# Fitting a nanobody to a helical repressor surface

The binder covers a mostly helical surface of its target, a metal/formaldehyde-sensitive transcriptional repressor. Leucine, isoleucine, valine and alanine side chains form a nonpolar patch there, with aspartates, glutamates and arginines alongside.

Target sequence: MAHLTQDKDALLKRVRRIGGQVQALERALEGETDCAKTLHLAAAIRGAVHGLMDELIEAHAREHVARPGLTDAERSQGLEEVLEAIRRYAK

Starting nanobody sequence: EVQLVESGGRLVRTGGSLRLSCAASGFTINNAIMGWFRQAPGKEREVVAAIVVNIDFLWHADFVKGRFTISRDNAKNTVYLQMNSLKPEDTAVYYCAARVFHPDGKSSLYWGQGTQVTVSS

Backbone model:
């Protein structure tokens, strides 16, 4: 997606932060960190991935549903993808 | 504060009709993708219909095509689901959802609390 350059930078920043959180969890499991701390780290990672998914859905909707000039077939396909993501992650 | 309030769900006989309403407040539906979802007991939630309001683009799931129609009334800030030729398998809690696009370029997802539709033999 050529017009996702600005969104790409923000998305990559989120992805890199999640990567750091996963590395922190890995280090905690290798050490003698108690179970409560590892559960807290895992919950934080889940929350961060959830936020990433919200941003991806937003970008997808802007580009594949709302963008002017899309054909009906393209818009229908984009809308299906947004609706499926909402169904899956909105719970 | 954003709210979605569904109404119109009730008990109907097979072959009957219902119209569900989703009244929105805290945003204009013209800035949203509005959708109807349903969930029967013990089943996964499924997408029923949606509308991209500002361009009047409608989408309906294949299993309801020809029977259900999504529509809107911008003056009342409300979307509807007209449900015809109802079958027992249409029994579910029906949810309204909105993906609202805000002036800052971000969007938010909101859900109503649902309205029960029961279709009897």
């Amino acid at each position: 997606m050529a017009h996702l350059t600005q969104d790409k930078d923000a998305l990559l920043k989120r992805v890199r932060r999640i990567g750091g959180q996963v590395q922190a969890l890995e280090r905690a499991l290798e050490g003698e960190t108690d179970c409560a701390k590892t559960l807290h780290l895992a919950a934080a990672i889940r929350g961060a991935v959830h936020g990433l998914m919200d941003e991806l859905i937003e970008a997808h909707a802007r580009e594949h549903v709302a963008r002017p000039g899309l054909t009906d077939a393209e818009r229908s396909q984009g809308l299906e993808e947004v609706l499926e993501a909402i169904r899956r992650y909105a719970k | 504060e954003v709210q979605l309030v569904e109404s119109g769900g009730r008990l109907v006989r097979t072959g009957g009709s219902l119209r569900l309403s989703c009244a929105a407040s805290g945003f204009t539906i013209n800035n949203a993708i509005m959708g109807w979802f349903r969930q029967a007991p013990g089943k996964e939630r499924e997408v029923v219909a949606a509308i991209v309001v500002n361009i009047d683009f409608l989408w309906h799931a294949d299993f309801v095509k020809g029977r259900f129609t999504i529509s809107r009334d911008n003056a009342k800030n409300t979307v509807y689901l007209q449900m015809n030729s109802l079958k027992p398998e249409d029994t579910a809690v029906y949810y309204c959802a909105a993906r609202v696009f805000h002036p800052d370029g971000k969007s938010s997802l909101y859900w109503g609390q649902g309205t029960q539709v029961t279709v009897s033999s």

Every structure here is computed, and every binding outcome is inferred from those predictions rather than measured. Residues are numbered sequentially along each chain, without an antibody scheme. Each design is made from the current lead, the best design so far, and compared with it.

## The face over target Leu79, Leu83 and Ile86

Are the binder replacements Ala50Glu and Arg99Pro harmful or helpful to the complex? They are predicted to be harmful, so the starting design remains the current lead. Binder Ala50, in CDR2, rests against target Leu83, and binder Arg99, in CDR3, lies against target Ile57.

The variant cannot be placed reliably on the target, so its contacts are unknown. A carboxylate beside leucine may be costly, and proline may distort CDR3, but the two effects cannot be separated.

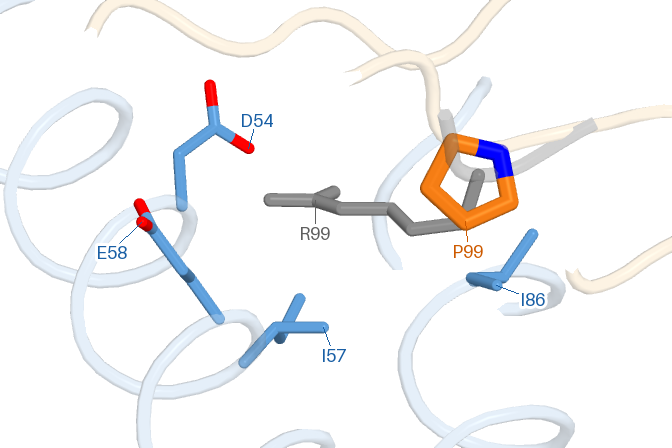
Arg99Pro is overlaid on the earlier pose, with the old side chain in gray, the new one in orange, and target Asp54, Ile57, Glu58 and Ile86 in blue. Throughout, dashed lines are the polar contacts of just the one model drawn; only those that persist from model to model count as bonds in the text.

With Ile33Tyr and Trp59Phe, would the binder hold the target more firmly? No, the predicted hold is less firm, and neither replacement is kept. Binder Ile33, in CDR1, touches target Leu79. Binder Trp59, in CDR2, covers target Leu79, Glu80 and Leu83 and hydrogen-bonds to Glu80.

No dependable arrangement emerges for the new complex. Phenylalanine lacks tryptophan's ring NH for that bond, and tyrosine may be too bulky at position 33. Either could account for the loss.

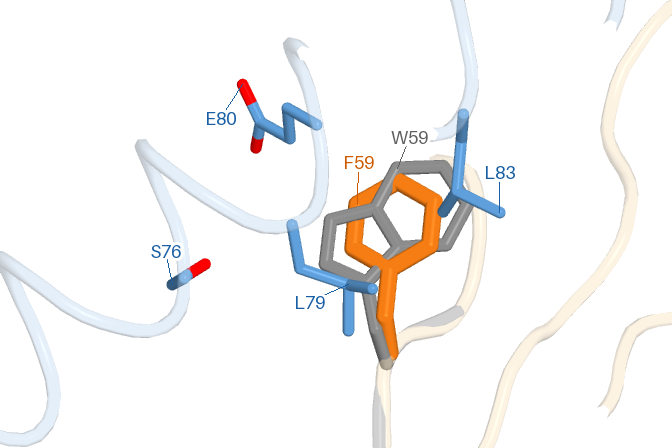
Trp59Phe is overlaid on the earlier pose beside target Ser76, Leu79, Glu80 and Leu83.

Does Leu109Lys leave binding increased, decreased or unchanged? Predicted binding is decreased, and leucine stays. This CDR3 residue sits against target Ile86 and Ala90. The variant's position on the target is uncertain, but a likely explanation is that these nonpolar neighbours offer nothing to offset lysine's charge.

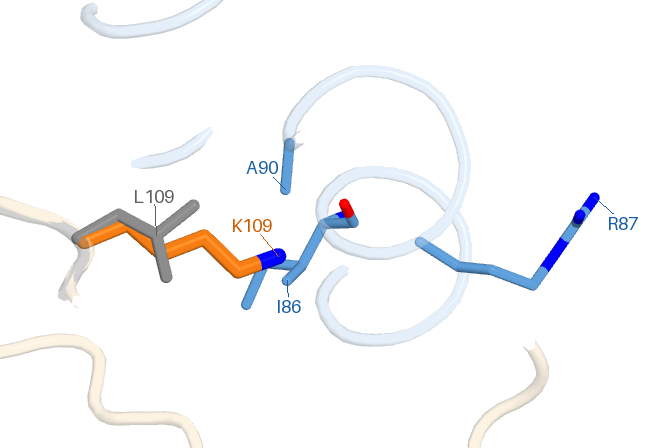
Leu109Lys is superimposed on the earlier pose near target Ile86, Arg87 and Ala90.

## The polar edges around target Arg75 and Glu58

Would a design with Phe57His and Phe101Leu be preferred over the current lead? Yes, it is predicted to bind better, and both replacements carry forward. In CDR2, Phe57 lies against target Asp72, Arg75, Ser76 and Leu79. Histidine keeps the packing with Asp72 and Arg75 and hydrogen-bonds to Ser76, which plausibly suits this largely polar spot.

In CDR3, Phe101 touches target Ala61, whereas Leu101 makes a backbone hydrogen bond to target Arg62. Binder Ser107 loses its backbone bond to target Glu58. The gain belongs to the pair, since neither replacement is tried alone.

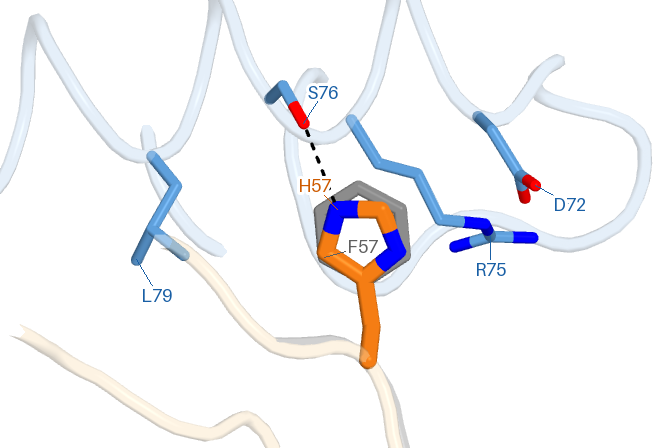
Phe57His is shown with target Asp72, Arg75, Ser76 and Leu79.

Does Ser107Ile help or harm the complex? It is predicted to do considerable harm, and it is dropped. In the current lead, this CDR3 serine only grazes target Asp54, and the variant has no trustworthy placement, so the contacts do not explain so large a loss. A bulky, branched side chain may disturb the loop's shape.

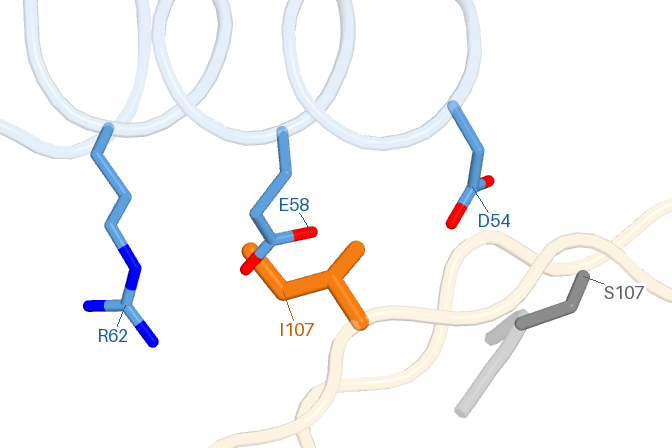
Ser107Ile is overlaid on the earlier pose with target Asp54, Glu58 and Arg62.

If it carried Ile55Glu and Arg99Leu, would the binder grip more firmly? Yes, a firmer grip is predicted, and this design becomes the current lead. In CDR2, Ile55 leans on target Arg75. Glutamate preserves that contact and adds a salt bridge to the arginine.

Binder Arg99 by now forms salt bridges with target Asp54 and Glu58, bonds to the Asp54 backbone, and touches Ile57 and Ile86. Leu99 gives these up and merely brushes target Ile57, Ala61 and Val82. Elsewhere, binder Ile33 shifts from target Leu79 to Val65, binder Ala50 reaches target Leu79, and binder Leu101 settles against target Arg62. The new salt bridge may outweigh the losses, or leucine may be easier to bury than arginine.

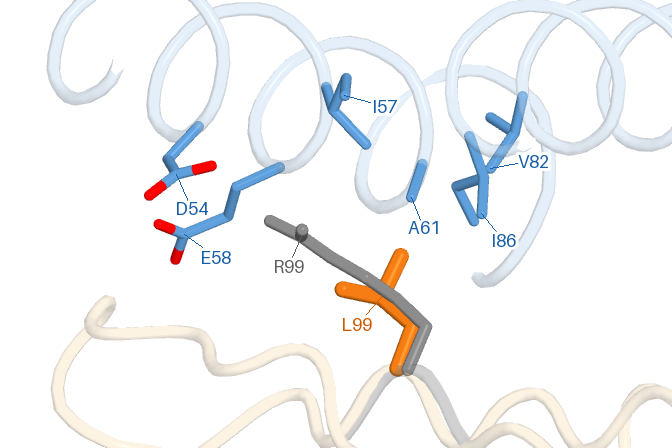
Arg99Leu is shown among target Asp54, Ile57, Glu58, Ala61, Val82 and Ile86.

Is binding increased, decreased or unchanged by Ser107Pro? It is about unchanged in the prediction, so the current lead keeps serine. In that lead, binder Ser107 touches target Glu58 and hydrogen-bonds to it through both backbone and side chain. Proline makes no lasting target contact. Those bonds therefore seem dispensable, unless proline makes up for them by stiffening the loop.

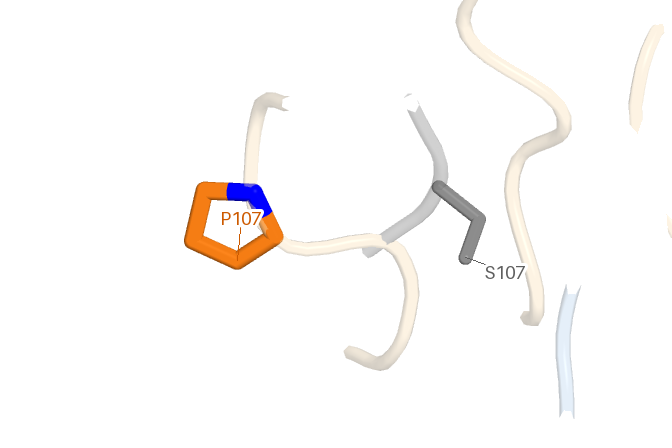
Ser107Pro is shown with the old binder overlaid on the new pose and no target residue near enough to draw.

Would the Lys106Gly variant be preferred for engaging the target? Yes, its computed binding is better, and it takes over as the current lead. Lys106, in CDR3, only skims target Glu58 and Arg62, while Gly106 makes backbone hydrogen bonds to both. Binder Leu99 also gains contact with target Ile86.

Glycine can adopt backbone angles that other residues find costly. That freedom, or simply its small size, may let the loop lie closer to the helix.

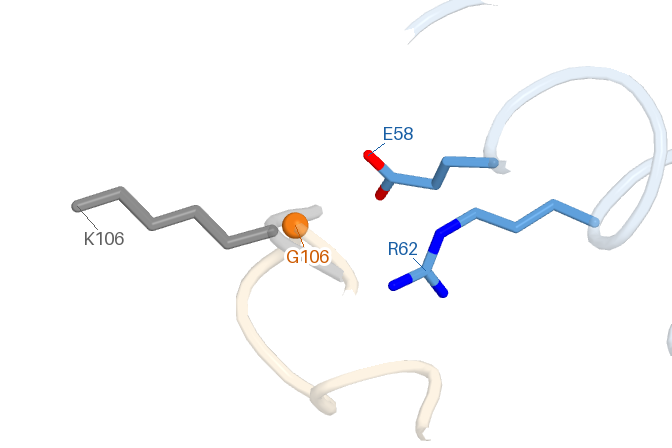
Lys106Gly is shown beside target Glu58 and Arg62.

## CDR3 between target Arg62 and Ile86, and the CDR2 edge

Are His57Asn and Leu99Phe together helpful or harmful? They are harmful in the modelled complex, and neither is kept. Binder Asn57 retains histidine's bond to target Ser76 and its contact with Arg75, but loses Asp72. Binder Phe99 reaches target Ile57 and Ala61 as well as Ile86, which leucine already touches.

Binder Ile33 regains target Leu79 and binder Arg45 bonds to the backbone of target Arg87, but binder Trp59 loses its bond to target Glu80. The larger ring may shift the fit, or the smaller Asn57 may cover too little. Added contacts need not improve a design.

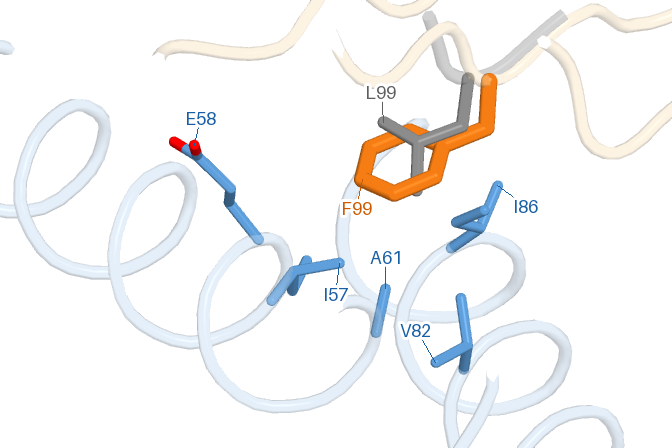
Leu99Phe is shown with target Ile57, Glu58, Ala61, Val82 and Ile86.

Would Gly106Leu with Leu109Phe give a firmer hold? No, the expected hold is far weaker, and the current lead stands. Binder Leu106 has no stable target contact, so glycine's backbone bonds to target Glu58 and Arg62 are gone. Binder Leu109 lies against target Ile86 and Tyr89, whereas Phe109 meets Asp54, Ile57 and Ile86.

Binder Leu99 also parts from target Ile86, and binder Leu101 from target Ala61. Together the replacements appear to unseat much of CDR3.

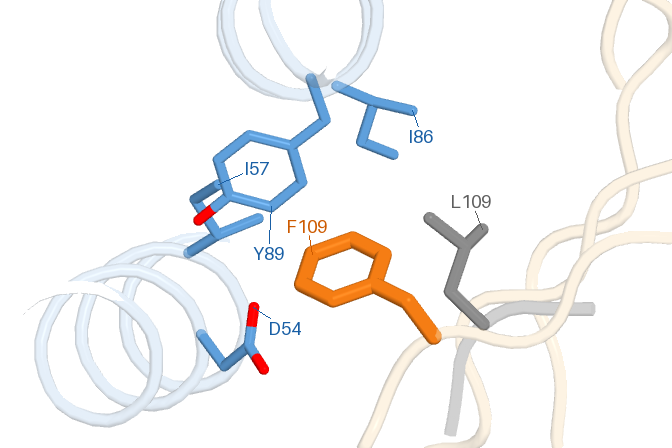
Leu109Phe is shown with target Asp54, Ile57, Ile86 and Tyr89.

Do Asp104Ser and Gly106Lys raise binding, lower it or leave it alone? They lower predicted binding and are set aside. Binder position 104, in CDR3, makes no persistent target contact as either residue. Lys106 has none either, forfeiting glycine's bonds to target Glu58 and Arg62.

Binder Leu99, Leu101 and Ser107 lose their packing against target Ile86, Ala61 and Glu58, respectively, although binder Phe37 gains target Leu83 and the Leu101 backbone bonds to target Arg62. Lysine is the likelier cause, because it reverses an earlier isolated gain.

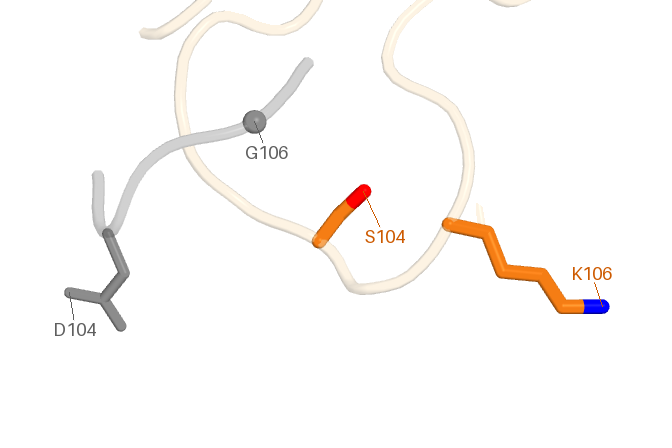
Gly106Lys and Asp104Ser are shown with the old binder overlaid on the new pose and no target residue within drawing range.

Would Leu99Asp be preferred over the current lead? No, the lead is predicted to bind far better and is retained. Binder Leu99 rests on target Ile86, with Ile57, Ala61 and Val82 nearby. The variant cannot be positioned with confidence. Burying a carboxylate among these nonpolar residues is probably costly, and target Asp54 and Glu58 may repel it too.

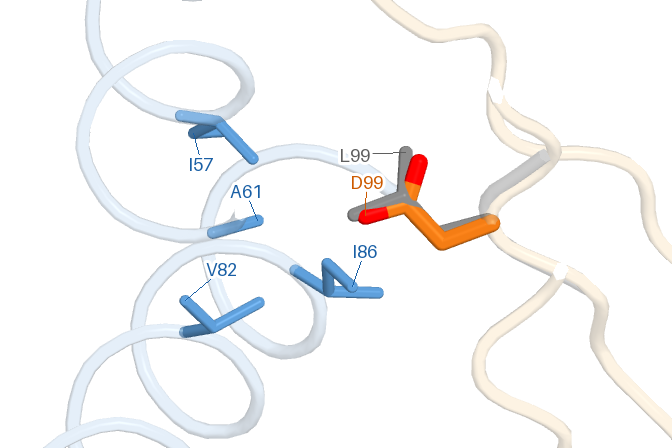
Leu99Asp is overlaid on the earlier pose among target Ile57, Ala61, Val82 and Ile86.

Is Gly106Arg on its own harmful or helpful? The prediction finds it harmful, so glycine stays. Arginine might seem a natural partner for target Glu58, but it hardly reaches that residue, and the backbone bonds to Glu58 and Arg62 disappear.

Binder Leu99 and Leu101 again lose target Ile86 and Ala61. In the framework, Arg45 gains a bond to the backbone of target Lys91 and Trp111 touches that lysine, apparently without compensating. A close backbone approach seems to matter more here than complementary charge.

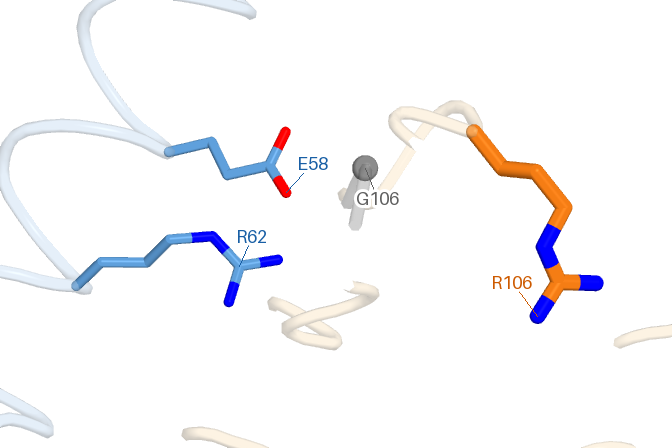
Gly106Arg is shown beside target Glu58 and Arg62.

With His57Tyr and Gly106Arg together, would the binder hold on more firmly? No, its modelled hold is much less firm, and neither is adopted. Binder Tyr57 spreads over target Asp72, Arg75, Ser76 and Leu79, as phenylalanine does in the starting design, and lacks histidine's bond to Ser76.

Binder Arg106 trades glycine's backbone bonds for a glancing touch on target Glu58, and binder Leu101 loses target Ala61. The drop exceeds that of Gly106Arg alone, suggesting that tyrosine adds a cost in this setting.

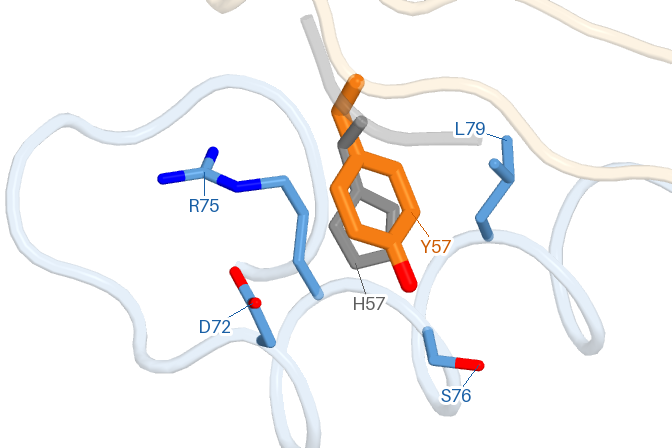
His57Tyr is shown with target Asp72, Arg75, Ser76 and Leu79.

Does binding rise, fall or stay level with Asn31Asp and Gly106Arg? Computed binding falls, and the current lead is unchanged. Binder position 31, in CDR1, has no consistent target contact before or after. Binder Arg106 again lacks glycine's bonds and only grazes target Glu58.

Binder Trp111 picks up target Lys91, while binder Leu99 and Leu101 let go of target Ile86 and Ala61. This resembles Gly106Arg alone, so Asn31Asp probably does little.

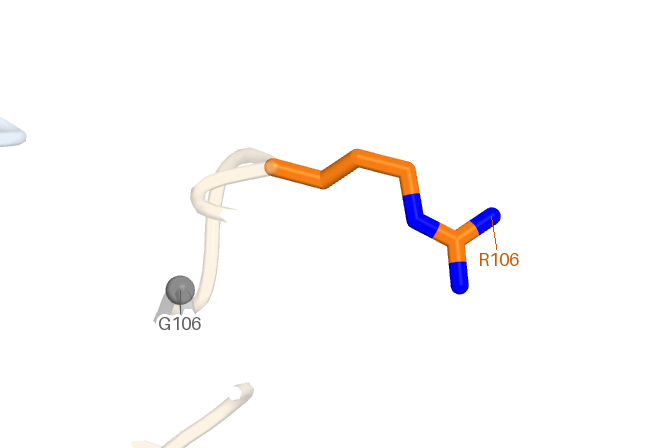
Gly106Arg is shown with the old binder superimposed on the new pose and no target residue close enough to include.

Would Leu101Phe with Gly106Ser be preferred for engaging the target? No, the current lead is expected to bind better, and it stays. Binder Phe101 keeps leucine's contacts with target Ala61 and Arg62 and adds Ala66. Binder Arg45 gains bonds to the target backbone at Ile86, Arg87 and Ala90.

However, binder Ser106 loses glycine's bonds and only brushes target Arg62. Binder His102 loses its backbone bond to that arginine, and binder Leu99 leaves target Ile86. Even a small side chain may be unwelcome at position 106, though Phe101 could share the blame.

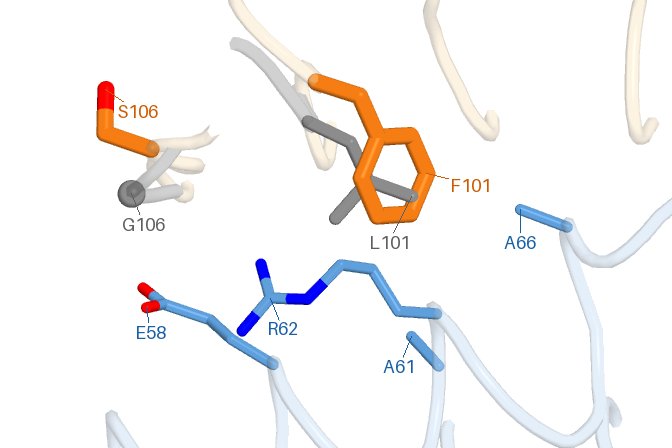
Leu101Phe and Gly106Ser are shown with target Glu58, Ala61, Arg62 and Ala66.

## The whole interface

The best design overall carries Ile55Glu, Phe57His, Arg99Leu, Phe101Leu and Lys106Gly. It is predicted to bind far better than the starting nanobody, with moderate confidence in the modelled interface.

Final sequence: EVQLVESGGRLVRTGGSLRLSCAASGFTINNAIMGWFRQAPGKEREVVAAIVVNEDHLWHADFVKGRFTISRDNAKNTVYLQMNSLKPEDTAVYYCAALVLHPDGGSSLYWGQGTQVTVSS

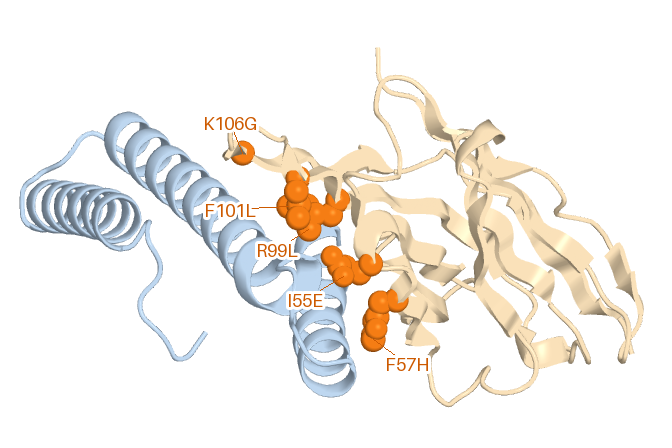
The final complex shows the target in pale blue and the binder in pale orange, with side chains that differ from the start as orange spheres.

The predictions favor a binder that covers the target's nonpolar patch with nonpolar side chains. Binder Ile33, Ala50, Val52 and Trp59 cover target Val65, Leu79 and Leu83, while binder Phe37, Leu99, Leu109 and Trp111 gather around target Ile86. Framework Val47 and Glu44 meet target Arg87, the latter through a salt bridge, though no framework position is varied here.

At the edges, the predictions favor polar partners: binder Glu55 for target Arg75, and binder His57 for target Ser76. These arrive paired with the leucines at binder positions 99 and 101, so their separate worth is uncertain. The clearest preference is for glycine at binder position 106, where the backbone bonds to target Glu58 and Arg62.

The predictions argue against aspartate at binder position 99, lysine at 109, isoleucine at 107 and the side chains tried at 106. Designs that introduce larger aromatic rings at 57, 99, 101 or 109 also fare worse, though always alongside another replacement. Extra contacts are not expected to pay when they come at the cost of CDR3's close fit against the target.